Substitutions in an antibody against a Sphingomonas Omp19 domain protein

The antibody Fv covers a patch of strands and adjoining loops, with both hydrophobic and charged side chains, on the alkaline proteinase inhibitor/outer membrane lipoprotein Omp19 domain-containing protein of Sphingomonas sp. Leaf33. All structures and binding outcomes here are computed, not measured.

Target sequence: MGGEASSNQDSLMMREPSELTGRWTVFAGKTICTLAFTSDRIESANAWRVSDEARCLDGIAPRIVGWRPAPDGIELVSADRRTVVMFDAAGQGRSPQGEAIALRRATD

Starting antibody: VH: QVQLVQSGAEVKKPGASVKVSCKASGYDFEDYNMHWVRQAPGQGLEWIGEFFIILGKPNYNEKFKSKATMTVDTSTNTAYMELSSLRSEDTAVYYCASSDPLRRPFAMGYWGQGTLVTVSS VL: DIQMTQSPSSLSASVGDRVTITCSASSSQKPRYWYQQKPGKAPKLLIYDLSNLYSGVPSRFSGSGSGTDYTFTISSLQPEDIATYYCQQDSKTFETFGQGTKVEIK

The two are predicted to dock like this:
């Protein structure tokens, strides 16, 4: 259990997984992927399952199976626990190819 | 209410540069994309490129990569496009246009009033 | 390079007529966006994501299509619909517009 989220963007706070479940969007140039951060645990990956019904992430960063909180952001991980993509507290990250990508919570 | 307000008309000689501004209000500037589109007199619309403000980087139409430079200033909610080495063929109305990538991806729902750039000797 | 053809280039029709404009594209293009531009004015978005009406757009405007053939329809032409209409495709790399269709009243 990490610390509780605050209204400020504290980069060293670890959020509770339950605060981060839901629909999220990854932006990668013109590609926009809507994902679900589920509460389904993947023990071998030390992570919770990412649901990507459209298989949209295959074009950005294949092998992602799960998500987890990090001290200053969110990690998307492969089945062997390796971090594939890291997003910082502002939701900014890079693909495995070095291209800028961003993560935002989906809005209705 | 959303507004995109562009800088005024410019008259330039061949070889000069021009920088057009587009100030946005009425929405969260950093969560949207800004497009630039030109229209020569009597002609159709031509997409110059977009700035992915969310990602902090431009995406140019290949035709305009050596002509246009797009930047943003998030502290003033203003997008800029600089056109270099102007020629008479660059005479056109230049529009900025904004898209909401979360709700209506790639749809240019908000438009500036246009900036006429005239290139003549 | 991308071959996106808007047809016709111009047309004249009577008030009340059904008007149809087509946008034909190569297999990778999806011309799912339509704009109206009146003389001296900025374009206005009418249709997005194939068939969705943008806010405030009258229901006489519609869009449809699939594959390489996309259509924009005005079910009953009104005097205020005199304008040039443009399709826009969305691709993985960049966007382009059709060359436009000028609509006039007879």
């Amino acid at each position: 259990m990490g610390g509780e989220a605050s209204s400020n963007q504290d980069s060293l706070m670890m959020r509770e997984p339950s605060e981060l479940t839901g629909r999220w969007t990854v932006f990668a140039g013109k590609t926009i992927c809507t994902l679900a951060f589920t509460s389904d645990r993947i023990e071998s990956a030390n992570a919770w399952r990412v649901s990507d019904e459209a298989r949209c992430l295959d074009g950005i960063a294949p092998r992602i199976v799960g998500w987890r909180p990090a001290p200053d952001g969110i990690e998307l991980v492969s089945a062997d626990r390796r971090t594939v993509v890291m997003f910082d507290a502002a939701g900014q990250g890079r693909s495995p190819q070095g291209e800028a990508i961003a993560l935002r919570r989906a809005t209705d | 209410q959303v507004q995109l307000v562009q800088s005024g008309a410019e008259v330039k000689k061949p070889g000069a540069s021009v920088k057009v501004s587009c100030k946005a209000s009425g929405y969260d500037f950093e969560d949207y994309n800004m497009h630039w589109v030109r229209q020569a007199p009597g002609q159709g619309l031509e997409w110059i490129g977009e700035f992915f403000i969310i990602l902090g980087k431009p995406n140019y139409n290949e035709k305009f990569k050596s002509k246009a430079t797009m930047t943003v200033d998030t502290s003033t909610n203003t997008a800029y496009m600089e056109l270099s080495s102007l020629r008479s063929e660059d005479t056109a109305v230049y529009y900025c246009a904004s898209s909401d990538p979360l709700r209506r991806p790639f749809a240019m729902g908000y438009w500036g009033q246009g900036t006429l750039v005239t290139v003549s000797s | 390079d991308i071959q996106m053809t808007q047809s016709p280039s111009s047309l004249s029709a009577s008030v009340g007529d059904r008007v149809t404009i087509t946008c034909s594209a190569s297999s990778s293009q999806k011309p799912r966006y339509w704009y109206q531009q009146k003389p001296g004015k900025a374009p206005k978005l009418l249709i997005y994501d194939l068939s969705n009406l943008y806010s405030g757009v009258p229901s006489r405007f519609s869009g449809s299509g699939s594959g390489t053939d996309y259509t924009f329809t005005i079910s009953s032409l009104q005097p205020e619909d005199i304008a040039t209409y443009y399709c826009q495709q969305d691709s993985k790399t960049f966007e382009t517009f059709g060359q436009g269709t000028k609509v006039e009243i007879k």

Numbering is sequential along each chain. Antibody residues are marked VH or VL, and unmarked residues are the target's. Each mutant is made from and compared with the baseline, the best design so far.

What happens with methionine in place of VH Leu55 and serine in place of VH Phe106? Predicted binding is far weaker. In the baseline, the CDR-H2 leucine rests against Phe27, Ile101 and Ala102, and the CDR-H3 phenylalanine against Lys30. The mutant cannot be placed reliably, so disturbed packing at either site is only an inference.

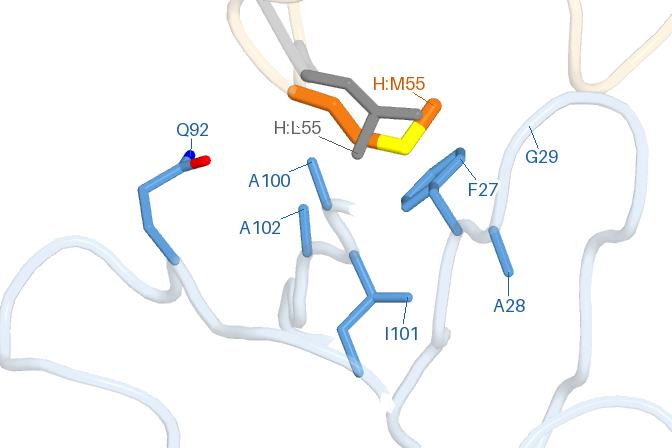
Methionine in place of VH Leu55 near Phe27, Ile101 and Ala102, with the old side chain gray, the new one orange and target residues blue. These views use one predicted model apiece and draw its polar contacts as dashes; the text follows the consensus of the predictions, so the two can differ.

How does tryptophan in place of VH Phe106 fare alone? It ranks about the same, and the baseline stays. Either ring lies against Lys30, so the larger one seems to add little.

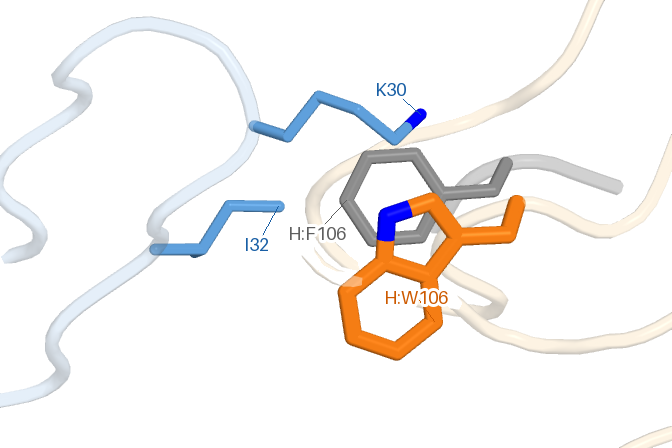
Tryptophan in place of VH Phe106, beside Lys30 and Ile32.

What about serine in place of VL Asp90 and glutamine in place of VL Ser91, in CDR-L3? This mutant ranks better and becomes the baseline. The old pair at most grazes the target, whereas the new serine hydrogen-bonds to Lys30 and the glutamine makes a backbone hydrogen bond with it. These gains apparently outweigh a lost salt bridge between VH Glu50 and Lys30, though neither substitution is tested alone.

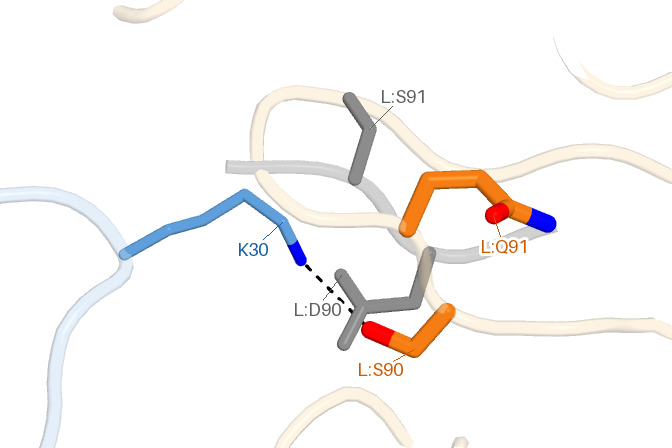
Serine in place of VL Asp90 and glutamine in place of VL Ser91, beside Lys30.

What follows from threonine in place of VH Ile54 and tyrosine in place of VL Lys92? The pair is expected to hurt greatly. The isoleucine packs against Phe27, while the lysine only brushes Lys30. Lost hydrophobic surface or added bulk could be responsible, but there is no dependable structure to decide.

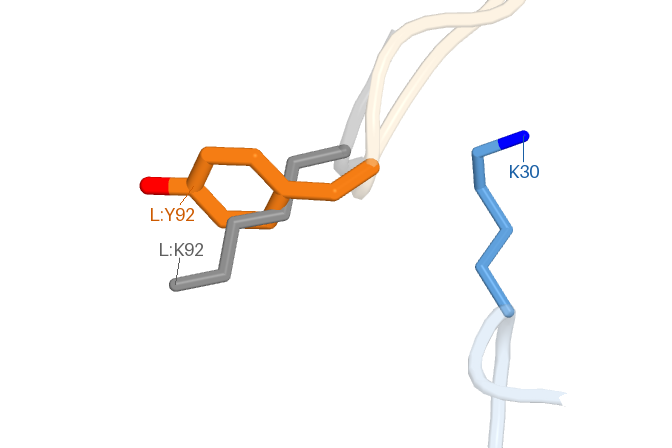
Tyrosine in place of VL Lys92 near Lys30, overlaid on the baseline pose.

How do isoleucine in place of VH Leu55 and threonine in place of VH Pro101 compare? They rank worse. The threonine still touches Phe27, and the isoleucine keeps Phe27, Ala28 and Ala100 but loses Gly29, Ile101 and Ala102, perhaps because it branches nearer the backbone. Lys30 also trades its hydrogen bonds with VL Ser90 and VL Gln91 for the VH Glu50 salt bridge.

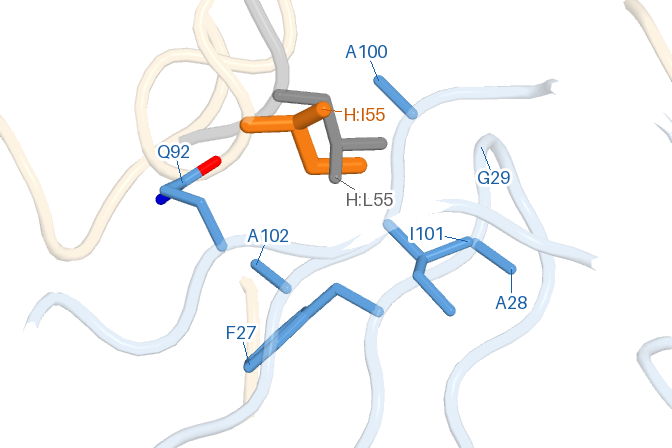
Isoleucine in place of VH Leu55, among Phe27, Ala28, Ala100 and Ile101.

What is the effect of aspartate in place of VH Glu50 and tyrosine in place of VH Phe52? Together they are predicted to diminish binding sharply. The baseline glutamate only just reaches Lys30, and the phenylalanine covers Gly29 and Lys30. A shorter acid or an added hydroxyl might upset this arrangement, but the mutant's pose is too uncertain to tell.

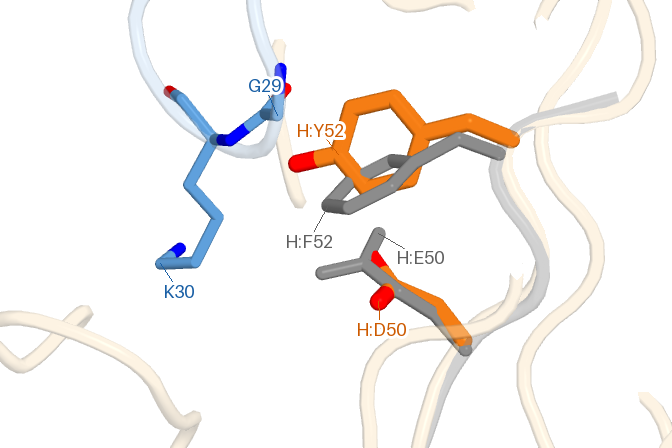
Aspartate in place of VH Glu50 and tyrosine in place of VH Phe52 near Gly29 and Lys30, overlaid on the baseline pose.

What does tyrosine in place of VH Pro101 do? It is predicted to boost binding greatly and is carried forward. Where proline touches only Phe27, tyrosine spans Phe27 and Ile32 and hydrogen-bonds to the Gly29 backbone. A ring with a polar tip seems well suited to these hydrophobic strand residues and the loop between them. Elsewhere, the VH Glu50 salt bridge returns, VH Ile54 leaves Phe27, and VH Leu55 leaves Phe27 and Gly29.

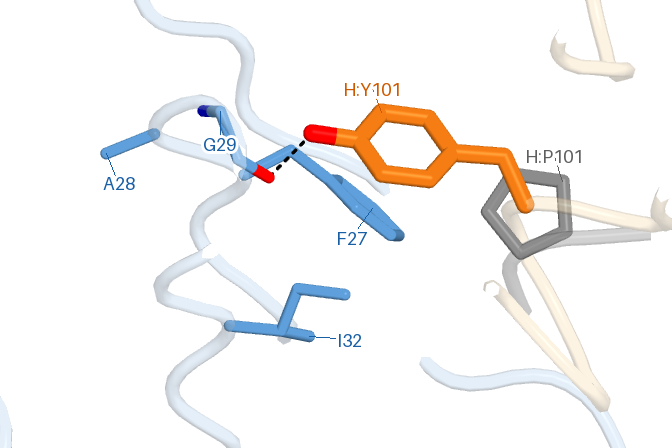
Tyrosine in place of VH Pro101, beside Phe27, Gly29 and Ile32.

And glycine in place of VL Thr93? The mutant ranks far worse. Both residues merely skim Lys30, and VH Glu50 even gains packing against it, so the contacts do not explain the result. Glycine may make CDR-L3 too flexible.

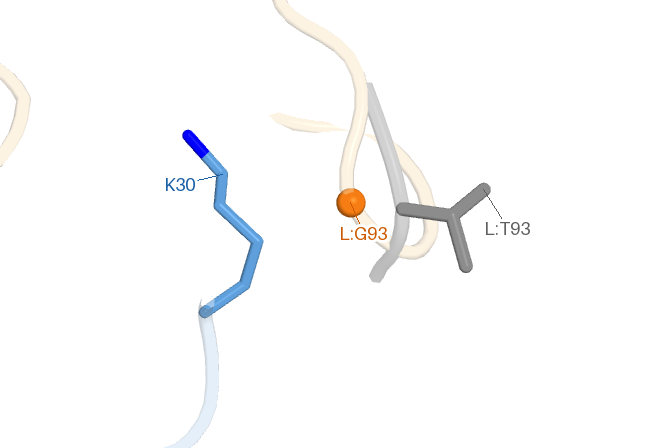
Glycine in place of VL Thr93, near Lys30.

What comes of threonine in place of VH Asp31 and serine in place of VL Glu95? Predicted binding is much weaker, with no trustworthy pose. The aspartate, paired with Arg104 at the start, has no lasting contact in this baseline, while the glutamate forms a salt bridge with Lys30. Losing that charge pair is the likelier cause, although it is not isolated.

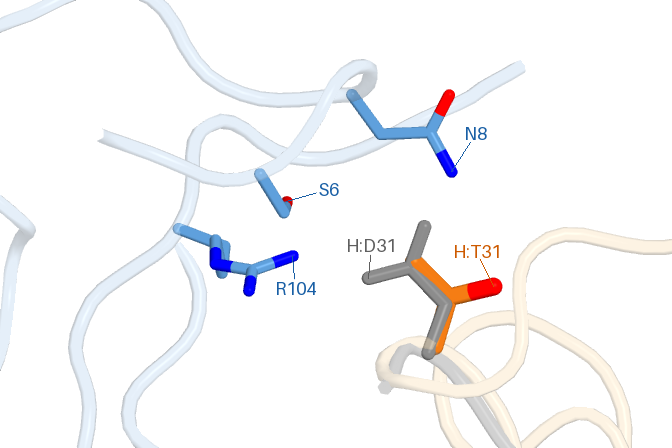
Threonine in place of VH Asp31 near Ser6, Asn8 and Arg104, overlaid on the baseline pose.

How does CDR-H3 respond to tryptophan in place of VH Pro105 and aspartate in place of VH Phe106? These substitutions are expected to hurt. The proline lies on Ile32 and the phenylalanine on Lys30 and Ile32, but neither replacement holds a contact. VH Arg104 now reaches Ile32 and hydrogen-bonds to Thr34, and VH Leu55 regains Phe27, apparently without making up the loss.

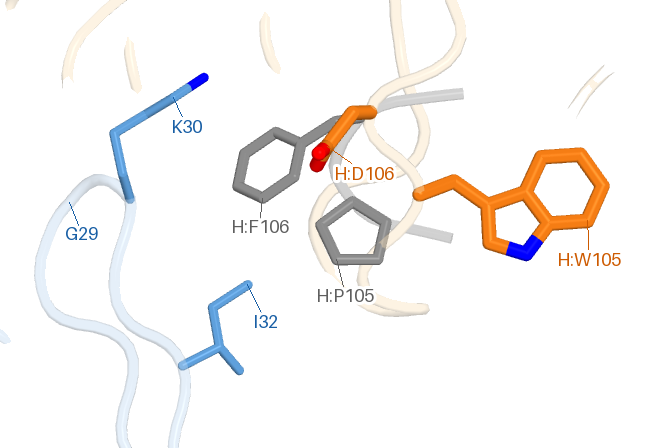
Tryptophan in place of VH Pro105 and aspartate in place of VH Phe106, near Lys30 and Ile32.

Where does lysine in place of VH Glu50 rank? It ranks far worse, and the complex has no reliable arrangement. The substitution removes a salt bridge to Lys30 and would put like charges close together, so repulsion plausibly adds to the loss.

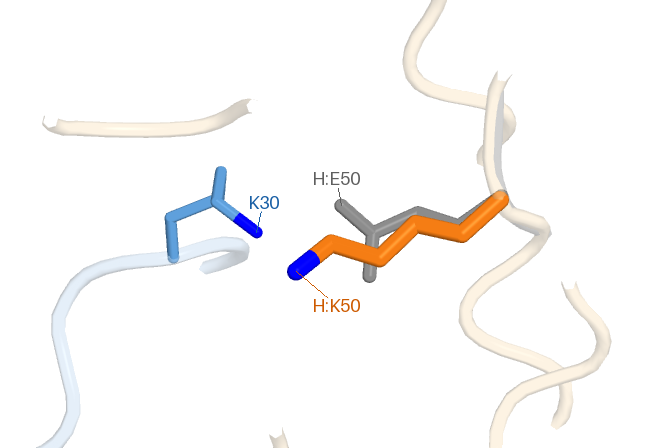
Lysine in place of VH Glu50 near Lys30, overlaid on the baseline pose.

What happens with glycine in place of VH Ile54? It is predicted to diminish binding greatly. The isoleucine leans on Arg104 and makes a backbone hydrogen bond with Gln92. Glycine has no side chain to pack and may loosen the loop, though no clear pose confirms this.

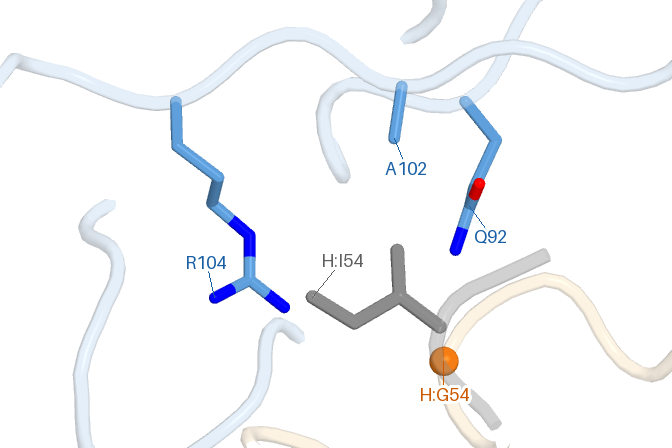
Glycine in place of VH Ile54 near Gln92 and Arg104, overlaid on the baseline pose.

What about asparagine in place of VH Asp31 with tyrosine in place of VH Phe52? Predicted binding is stronger, and both join the baseline. Neither residue at VH position 31 holds a contact. The tyrosine stays on Gly29 and exchanges packing against Lys30 for a hydrogen bond to its backbone, while VL Glu95 gains packing there. The new bond may explain the gain, but the asparagine could contribute. In hindsight, the aspartate at VH position 50 looks the likelier problem in the earlier mutant with this tyrosine, although the baselines differ.

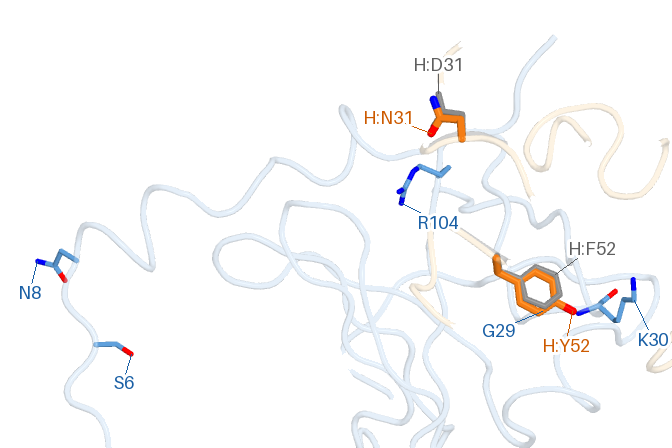
Asparagine in place of VH Asp31 and tyrosine in place of VH Phe52, with Gly29, Lys30 and Arg104.

How does phenylalanine in place of VH Leu55 fare? It ranks worse. Both side chains cover Ala100, Ile101 and Ala102, and VH Tyr101 adds packing against Gly29, so the contacts offer no clear reason. The flat ring may fit less comfortably.

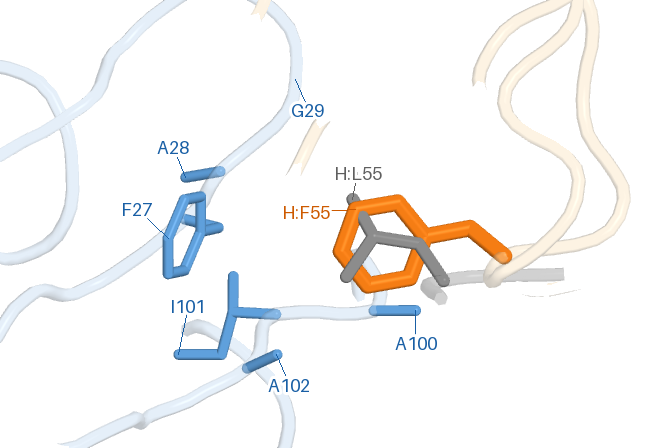
Phenylalanine in place of VH Leu55, beside Ala100, Ile101 and Ala102.

What does histidine in place of VH Tyr101 do? It is expected to hurt badly, and the pose becomes uncertain. Though also aromatic and polar, histidine is probably too short and hydrophilic to cover Phe27 and Ile32 while reaching the Gly29 backbone.

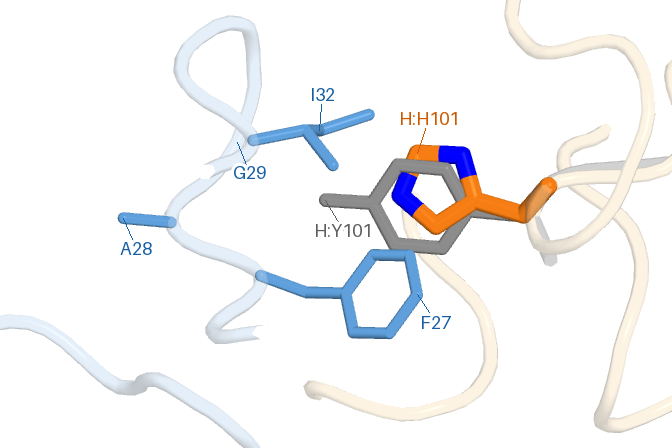
Histidine in place of VH Tyr101 near Phe27, Gly29 and Ile32, overlaid on the baseline pose.

What results from serine in place of VH Tyr101 and leucine in place of VH Arg103? Predicted binding is far weaker, with no settled pose. Serine lacks the ring that covers Phe27 and Ile32, a likely cost, but replacing the arginine that rests on Thr107 may also matter.

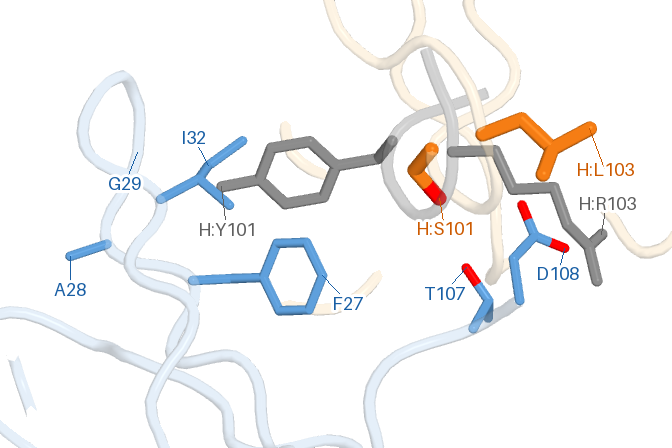
Serine in place of VH Tyr101 and leucine in place of VH Arg103 near Phe27, Ile32 and Thr107, overlaid on the baseline pose.

The best design carries VH Asn31, VH Tyr52, VH Tyr101, VL Ser90 and VL Gln91. It ranks far better than the start, and its interface is predicted with confidence.

Final antibody: VH: QVQLVQSGAEVKKPGASVKVSCKASGYDFENYNMHWVRQAPGQGLEWIGEFYIILGKPNYNEKFKSKATMTVDTSTNTAYMELSSLRSEDTAVYYCASSDYLRRPFAMGYWGQGTLVTVSS VL: DIQMTQSPSSLSASVGDRVTITCSASSSQKPRYWYQQKPGKAPKLLIYDLSNLYSGVPSRFSGSGSGTDYTFTISSLQPEDIATYYCQQSQKTFETFGQGTKVEIK

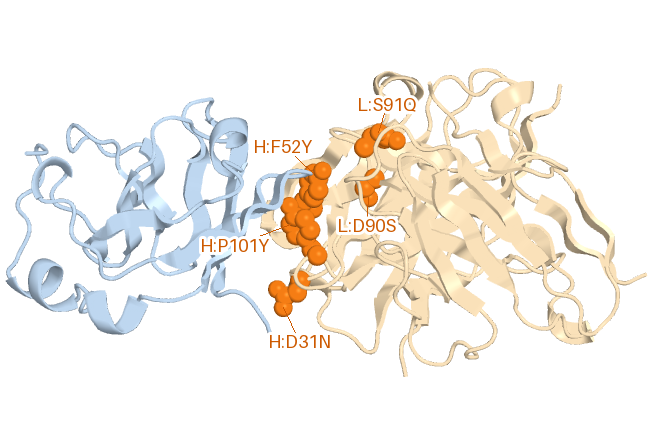
The final complex, with the target pale blue, the antibody pale orange and side chains that differ from the start as orange spheres.

Against this target, the predictions favor tyrosines that combine packing with hydrogen bonds to the loop backbone: most clearly VH Tyr101, across Phe27, Gly29 and Ile32, and probably VH Tyr52, at Gly29 and Lys30. They also favor glutamates at VH position 50 and VL position 95 to pair with Lys30. Around these sit hydrophobic side chains, with VH Leu55 along Ala100 to Ala102, VH Leu102 on Phe27, VH Pro105 on Ile32 and an aromatic ring at VH position 106, while VH Lys57 pairs with Glu99.

The predictions argue against a positive charge at VH position 50, histidine at VH position 101, phenylalanine at VH position 55, and glycine at VH position 54 or VL position 93, even though the latter scarcely meets the target.